Side-chain swaps in a nanobody against a Pediococcus cold-shock protein

The target was a cold-shock DNA-binding domain protein from Pediococcus, or possibly one domain of it.

Target sequence: MGNLETGTVTSFDKTKGYGFIELDNGEKAFVHYSAVQSDDFKTLDENEVVQLMVAEGPKGLVAVKVFRKGEQD

The binder was a 118-residue nanobody, numbered sequentially along its chain.

Starting sequence: QVQLQESGGGLVQAGGSLRLSCAASGSTFSSNDYGWYRQAPGKEREFVAAILSGGVAFYADSVKGRFTISRDNAKNTVYLQMNSLKPEDTAVYYCAVRIPASGGIIYWGQGTQVTVSS

Co-folded model of the target and the binder:
Amino acid sequence: MGNLETGTVTSFDKTKGYGFIELDNGEKAFVHYSAVQSDDFKTLDENEVVQLMVAEGPKGLVAVKVFRKGEQD
Amino acid sequence: QVQLQESGGGLVQAGGSLRLSCAASGSTFSSNDYGWYRQAPGKEREFVAAILSGGVAFYADSVKGRFTISRDNAKNTVYLQMNSLKPEDTAVYYCAVRIPASGGIIYWGQGTQVTVSS
Repeated sequence: MGNLETGTVTSFDKTKGYGFIELDNGEKAFVHYSAVQSDDFKTLDENEVVQLMVAEGPKGLVAVKVFRKGEQD
Repeated sequence: QVQLQESGGGLVQAGGSLRLSCAASGSTFSSNDYGWYRQAPGKEREFVAAILSGGVAFYADSVKGRFTISRDNAKNTVYLQMNSLKPEDTAVYYCAVRIPASGGIIYWGQGTQVTVSS
């Protein structure tokens, strides 16, 4: 499986559908809602802890897949 | 506590249109995210569409281009405009609310039946 990182959502603008996640190592990654691996609401909440896969994009790190941690069945 | 009441379901011929409404009460409407799900007999409930508090909307692939979700914050109401209906759209349609202030808990309405005949 790919390299999963852990990060905290620092912002998510529900008007534009994007935001930023700060990785545990202090790096910031851009996240668009389409990267959220959810079958329902593709959104993130400020201060939410997530797992993510990142890649280098033209403007820095980009979250390519984001898995929301906390929904317990 | 949030209460959701769906309306607008019914029987419609294939190719036709329906508009579903979901009236929300008991919570601050403008800060919540809303969506529509559906469940056909013998199938799992599936996601149809969602609209975030800021207005970003997204859709399941099976309905994209035919359905439009919208919200009217002044009326505390969410709508699902369904065009070009097909028999496979037949299902009970449920309004749902996601409440960020409550950790993203999702509540469901009672559902409204949509039946599309050929």

The target site consisted mostly of loops, taking in Lys14 to Lys16, Asp39 to Thr43, Asp45 and Arg68, along with Phe12 and Gly17 in strands and Tyr33 in a helix. All structures and binding outcomes here were computed, and none came from an assay.

Each variant was built on the current lead and compared with it. That was initially the starting nanobody, which could not be placed reliably on the target. Swapped residues always belong to the binder.

1. This variant had isoleucine in place of Gly54, a CDR2 residue with no known target partners. Predicted binding was impaired, and no dependable pose emerged. Glycine allows backbone turns that branched side chains resist, so the loop may have lost a useful shape.

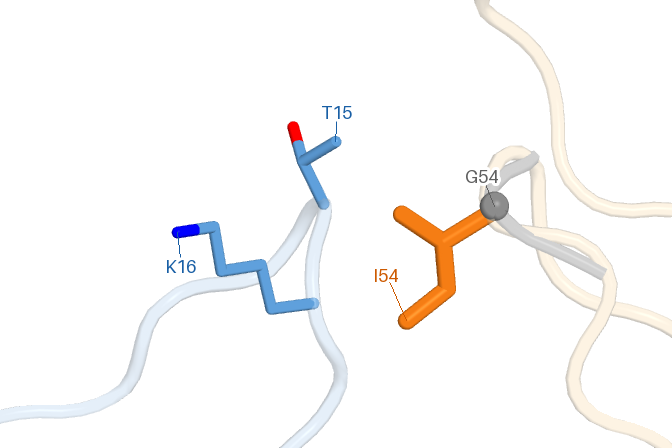
Isoleucine in place of Gly54 near target Thr15 and Lys16, with the earlier binder overlaid on the new pose, the old residue gray, the new orange and target residues blue. The close-ups each come from a single predicted structure, whose polar contacts are dashed; the text counts only contacts that most of the models share.

2. Aspartate went in place of the same unplaced Gly54. On this prediction, the swap made binding weaker, and the pose stayed uncertain. Since a greasy and a charged replacement both lost ground, the likely cost was giving up glycine itself.

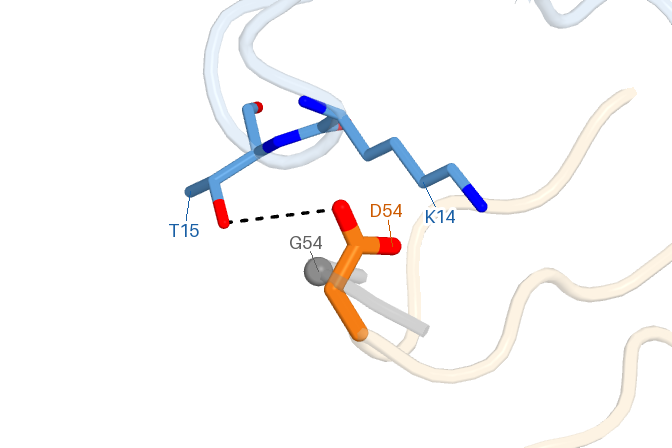
Aspartate in place of Gly54, with target Lys14 and Thr15.

3. Serine stood in place of Gly54 and lysine in place of Val56 in CDR2, with leucine in place of Arg98 in CDR3. None of the old residues had established contacts. The call for the trio was that binding went down. The binder remained unplaced, and no single swap could be blamed.

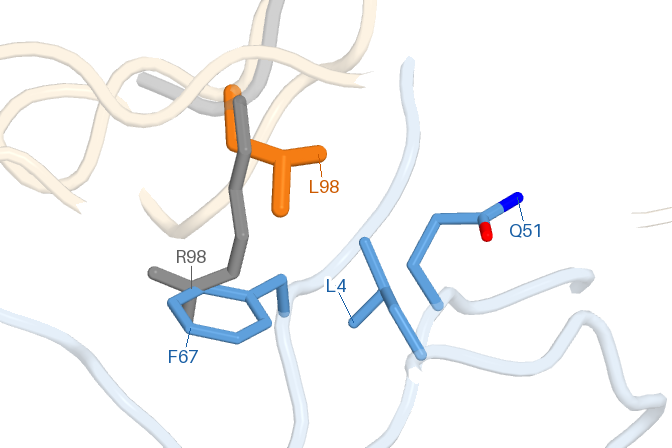
Leucine in place of Arg98, with the earlier binder overlaid and target Leu4, Gln51 and Phe67 drawn.

4. In CDR1, tyrosine went in place of Asp33, whose partners were unknown. Computed binding went down, without a trustworthy pose. Trading a small acid for a bulky ring may have suited this lysine-bearing site poorly.

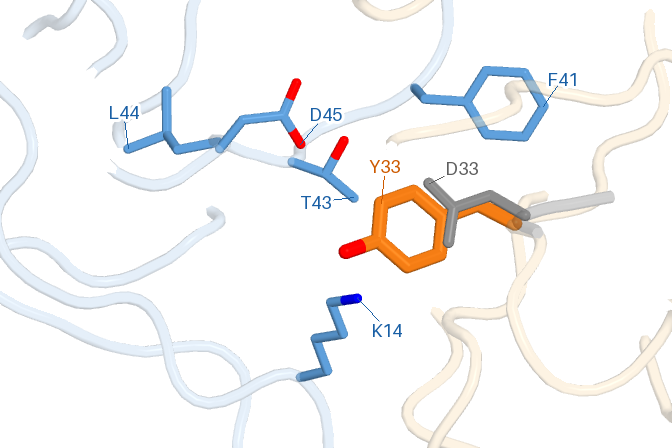
Tyrosine in place of binder Asp33, with target Lys14, Phe41, Thr43 and Asp45.

5. This variant combined isoleucine in place of Leu52 and serine in place of Gly54 in CDR2 with tryptophan in place of Gly104 in CDR3, all positions without defined contacts. Adding these swaps was expected to make binding weaker. No contacts emerged to explain it, although the result fitted the earlier losses at position 54.

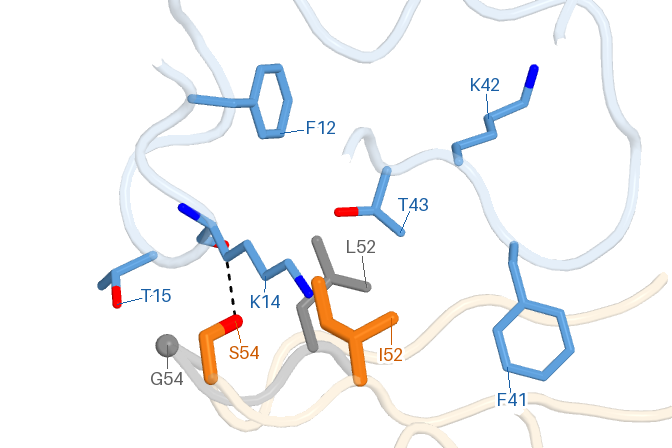
Isoleucine in place of Leu52 and serine in place of Gly54, with target Phe12, Lys14, Thr15 and Phe41 to Thr43.

6. Leucine was tried alone in place of Arg98, which had no assigned partner. With it introduced, predicted affinity fell, and the pose was unresolved. Arginine's positive charge may have mattered, since the site included several aspartates.

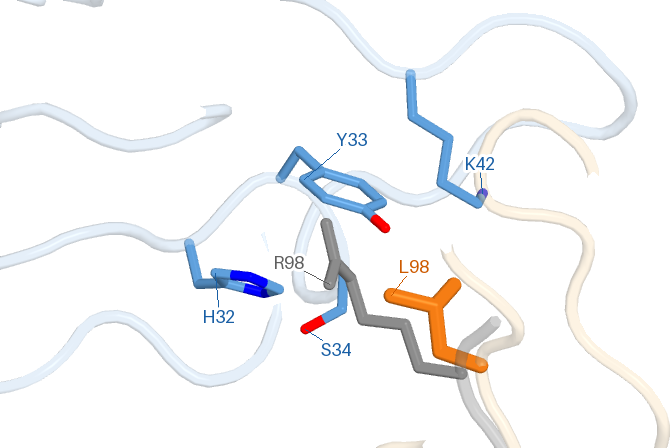
Leucine in place of Arg98, with the earlier binder overlaid and target His32, Tyr33, Ser34 and Lys42 drawn.

7. Tyrosine went in place of the still unplaced Arg98. Modelled binding was impaired, with no reliable contacts to inspect. A large side chain capable of hydrogen bonding was apparently not enough, which again pointed to the charge.

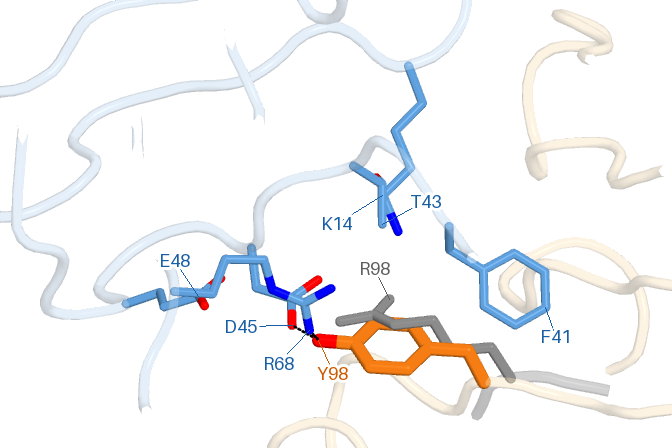
Tyrosine in place of Arg98, with target Lys14, Phe41, Thr43, Asp45, Glu48 and Arg68.

8. Threonine stood in place of Asp33 in CDR1, with serine in place of Ala50 and tryptophan in place of Phe58 in CDR2. What the originals touched was unknown. On this prediction, the combination made binding weaker. The pose remained doubtful, and the three effects could not be separated.

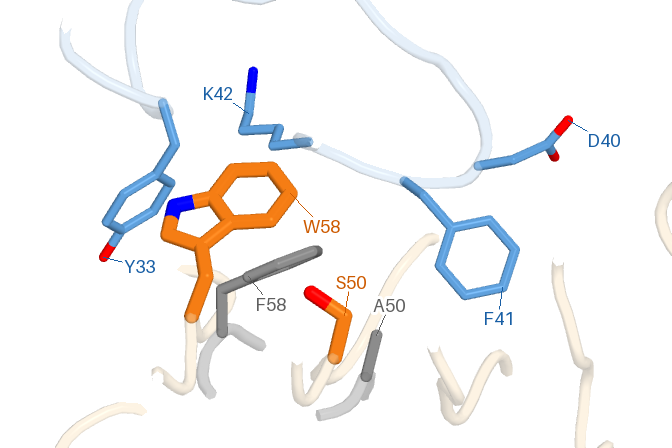
Tryptophan in place of Phe58 and serine in place of Ala50, with target Tyr33, Asp40, Phe41 and Lys42.

9. This variant had tryptophan in place of Asp33, isoleucine in place of Val56 and glutamine in place of Phe58, none previously located against the target. The computed call was that binding went down, with no settled pose. Every variant lacking Asp33 had lost ground, making its removal a plausible but unproven cause.

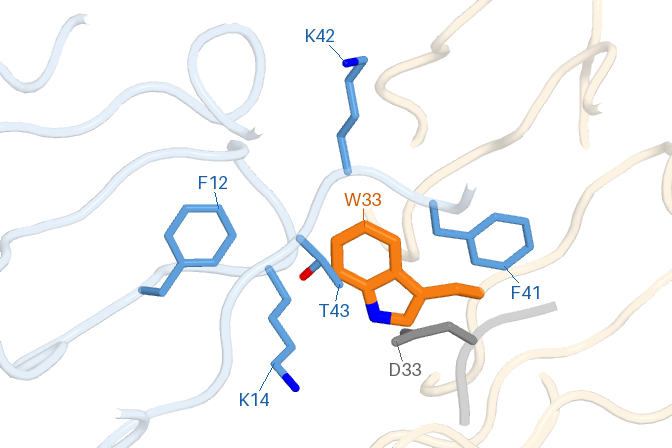
Tryptophan in place of binder Asp33, with target Phe12, Lys14 and Phe41 to Thr43.

10. CDR2 received tyrosine in place of Leu52, glutamine in place of Val56 and asparagine in place of Phe58, three residues with undetermined contacts. Predicted binding went down. No credible pose appeared, so the cause stayed open.

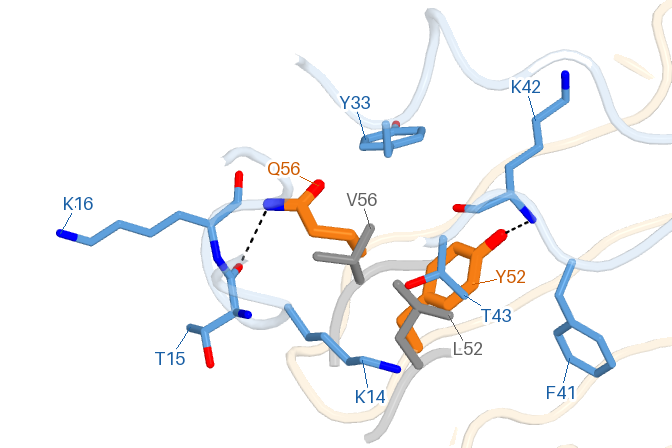
Tyrosine in place of Leu52 and glutamine in place of Val56, with target Lys14 to Lys16, Tyr33 and Phe41 to Thr43.

11. Leucine went in place of Gly55 in CDR2, which had no known partner. Adding it was expected to leave binding about the same, and the pose was still uncertain. This position seemed more tolerant of a side chain than its neighbor Gly54, but the swap was not kept.

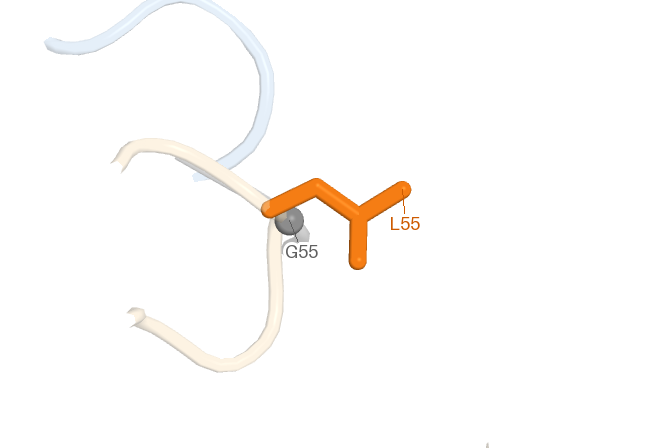
Leucine in place of Gly55, with no target residue near enough to draw.

12. Aspartate stood in place of Phe58, whose contacts were undefined. Predicted affinity held roughly steady, and the binder remained unplaced. The ring apparently contributed little that a short acid could not, and the current lead was unchanged.

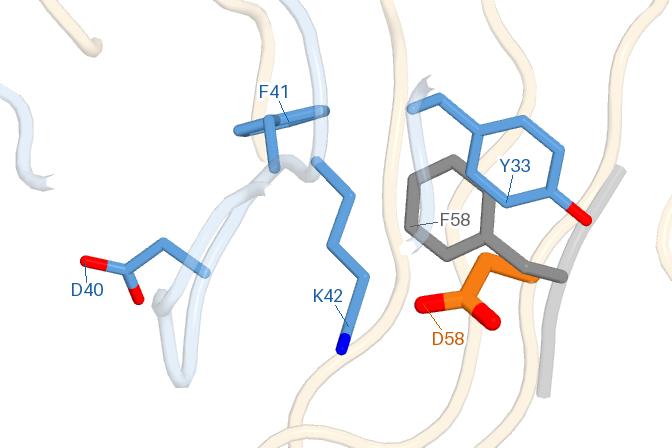
Aspartate in place of Phe58, with target Tyr33, Asp40, Phe41 and Lys42.

13. In CDR1, asparagine went in place of Gly35, which lacked any established contact. Modelled binding was preserved at about the same level. Asn35 lay against target Phe41 and Lys42 and hydrogen-bonded to the Lys42 backbone. Why these contacts brought no clear gain was not evident, and the swap was set aside.

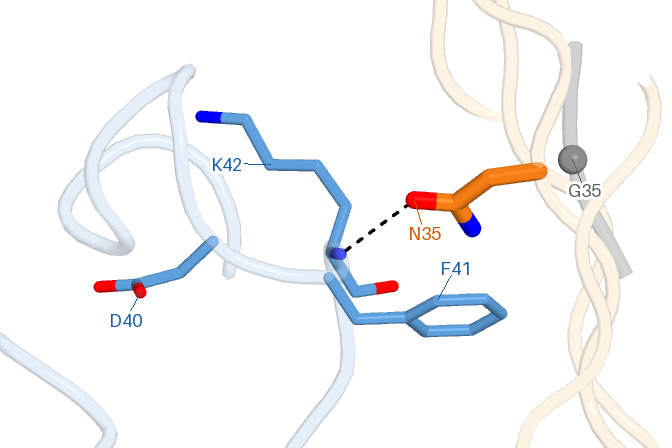
Asparagine in place of Gly35, with the earlier binder overlaid and target Asp40, Phe41 and Lys42 drawn.

14. Arginine stood in place of Tyr34, another CDR1 residue without known partners. On this prediction, binding was little different. There was no dependable pose to interpret, and the starting nanobody remained the current lead.

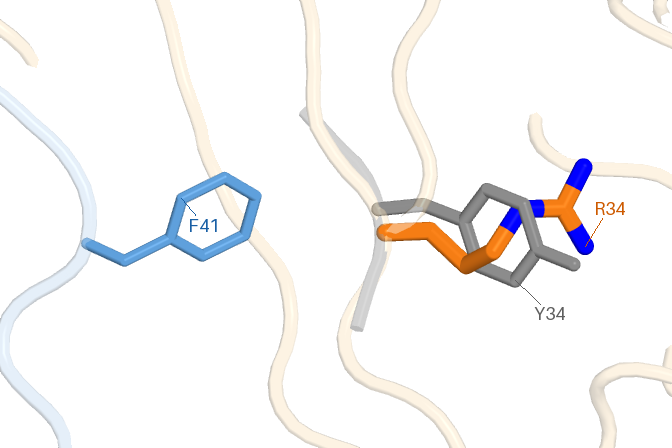
Arginine in place of Tyr34, with target Phe41.

15. Glutamine was tried alone in place of Phe58, still without assigned contacts. The computed call was that binding went up, and this variant became the current lead. Gln58 rested against target Tyr33 and Lys42 and hydrogen-bonded to the Lys42 backbone. Its amide probably offered a hydrogen-bond donor, which phenylalanine and aspartate lack, at a suitable reach. The same swap had been part of variant 9, where its companions evidently outweighed it.

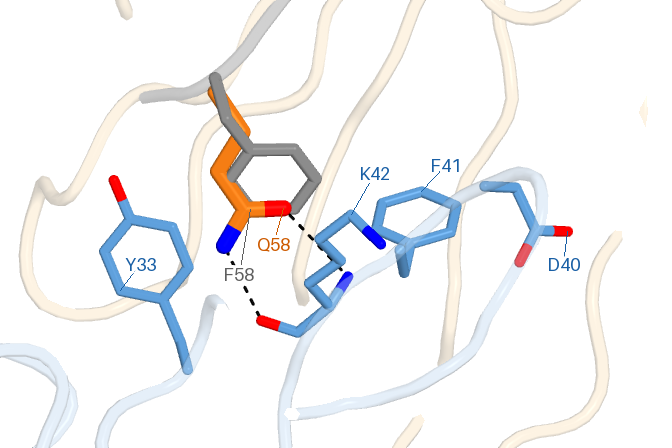
Glutamine in place of Phe58, with target Tyr33, Asp40, Phe41 and Lys42.

16. With Gln58 retained, phenylalanine went in place of Val56, which had leaned on target Tyr33. Predicted binding went up sharply, making this the current lead. Phe56 kept the Tyr33 contact, spread across target Thr15, Lys16 and Gly17, and formed a backbone-to-backbone hydrogen bond with target Lys14. The backbone of binder Gly54 also gained hydrogen bonds to the Lys14 backbone and to Thr15, while binder Asp33 came close to the like-charged target Asp45.

The larger ring probably filled space that valine could not, seating CDR2 against the target loop. Lysine, isoleucine and glutamine had been tried here only in combinations and on the starting nanobody, so they offered no clean comparison.

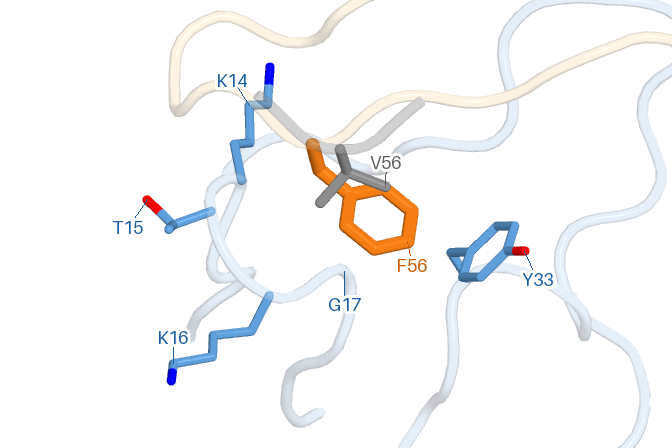
Phenylalanine in place of Val56, with target Lys14 to Gly17 and Tyr33.

17. On top of Phe56 and Gln58 came asparagine in place of Thr28 in CDR1, plus glutamate in place of Ser102 and arginine in place of Ile105 in CDR3. None of the old residues touched the target consistently. Adding the three was expected to make binding tighter, and they were kept. The new side chains made no lasting contact either, so the interface did not explain the gain, and no one swap could be credited.

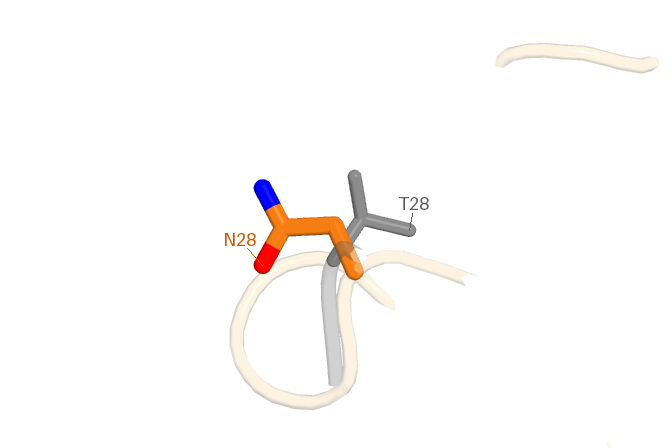
Asparagine in place of Thr28, with no target residue near enough to draw.

Variant 17 was the best design overall, carrying Asn28, Phe56, Gln58, Glu102 and Arg105. Its predicted binding was far better than that of the start, and its interface was modelled with confidence.

Final sequence: QVQLQESGGGLVQAGGSLRLSCAASGSNFSSNDYGWYRQAPGKEREFVAAILSGGFAQYADSVKGRFTISRDNAKNTVYLQMNSLKPEDTAVYYCAVRIPAEGGRIYWGQGTQVTVSS

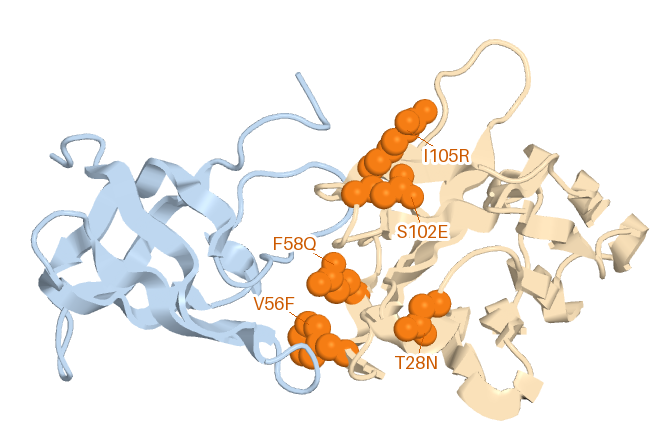
The whole final complex, with the target pale blue, the binder pale orange and side chains that differ from the start as orange spheres.

For this target, the predictions favored a CDR2 with an aromatic ring at position 56, spanning target Thr15 to Gly17 and Tyr33, and glutamine at 58, reaching the target Lys42 backbone. Glycine was preferred at 54. In the final model its backbone bonded to target Thr15, while the backbones of binder Gly55 and Phe56 bonded to target Lys14.

Target Phe41 was a hub for packing, met by binder Asp33, Tyr37, Ala50, Arg98 and Ile106. Binder Leu52 covered target Lys14 and Thr43, and Pro100 lay against target Asp45. The binder's framework helped too, with Tyr37 hydrogen-bonding to target Asp40 and Phe47 resting on it.

The predictions also favored keeping an acid at binder position 33, salt-bridged to target Lys14, and arginine at 98, salt-bridged to target Asp45. These pairings may explain the earlier losses, although Asp33 also sat near target Asp45, and Arg98 near target Lys14 and Arg68, all like charges. The swaps to avoid were those that removed either binder charge or put a side chain on Gly54, with the caveat that they were tested only before the binder had a reliable pose.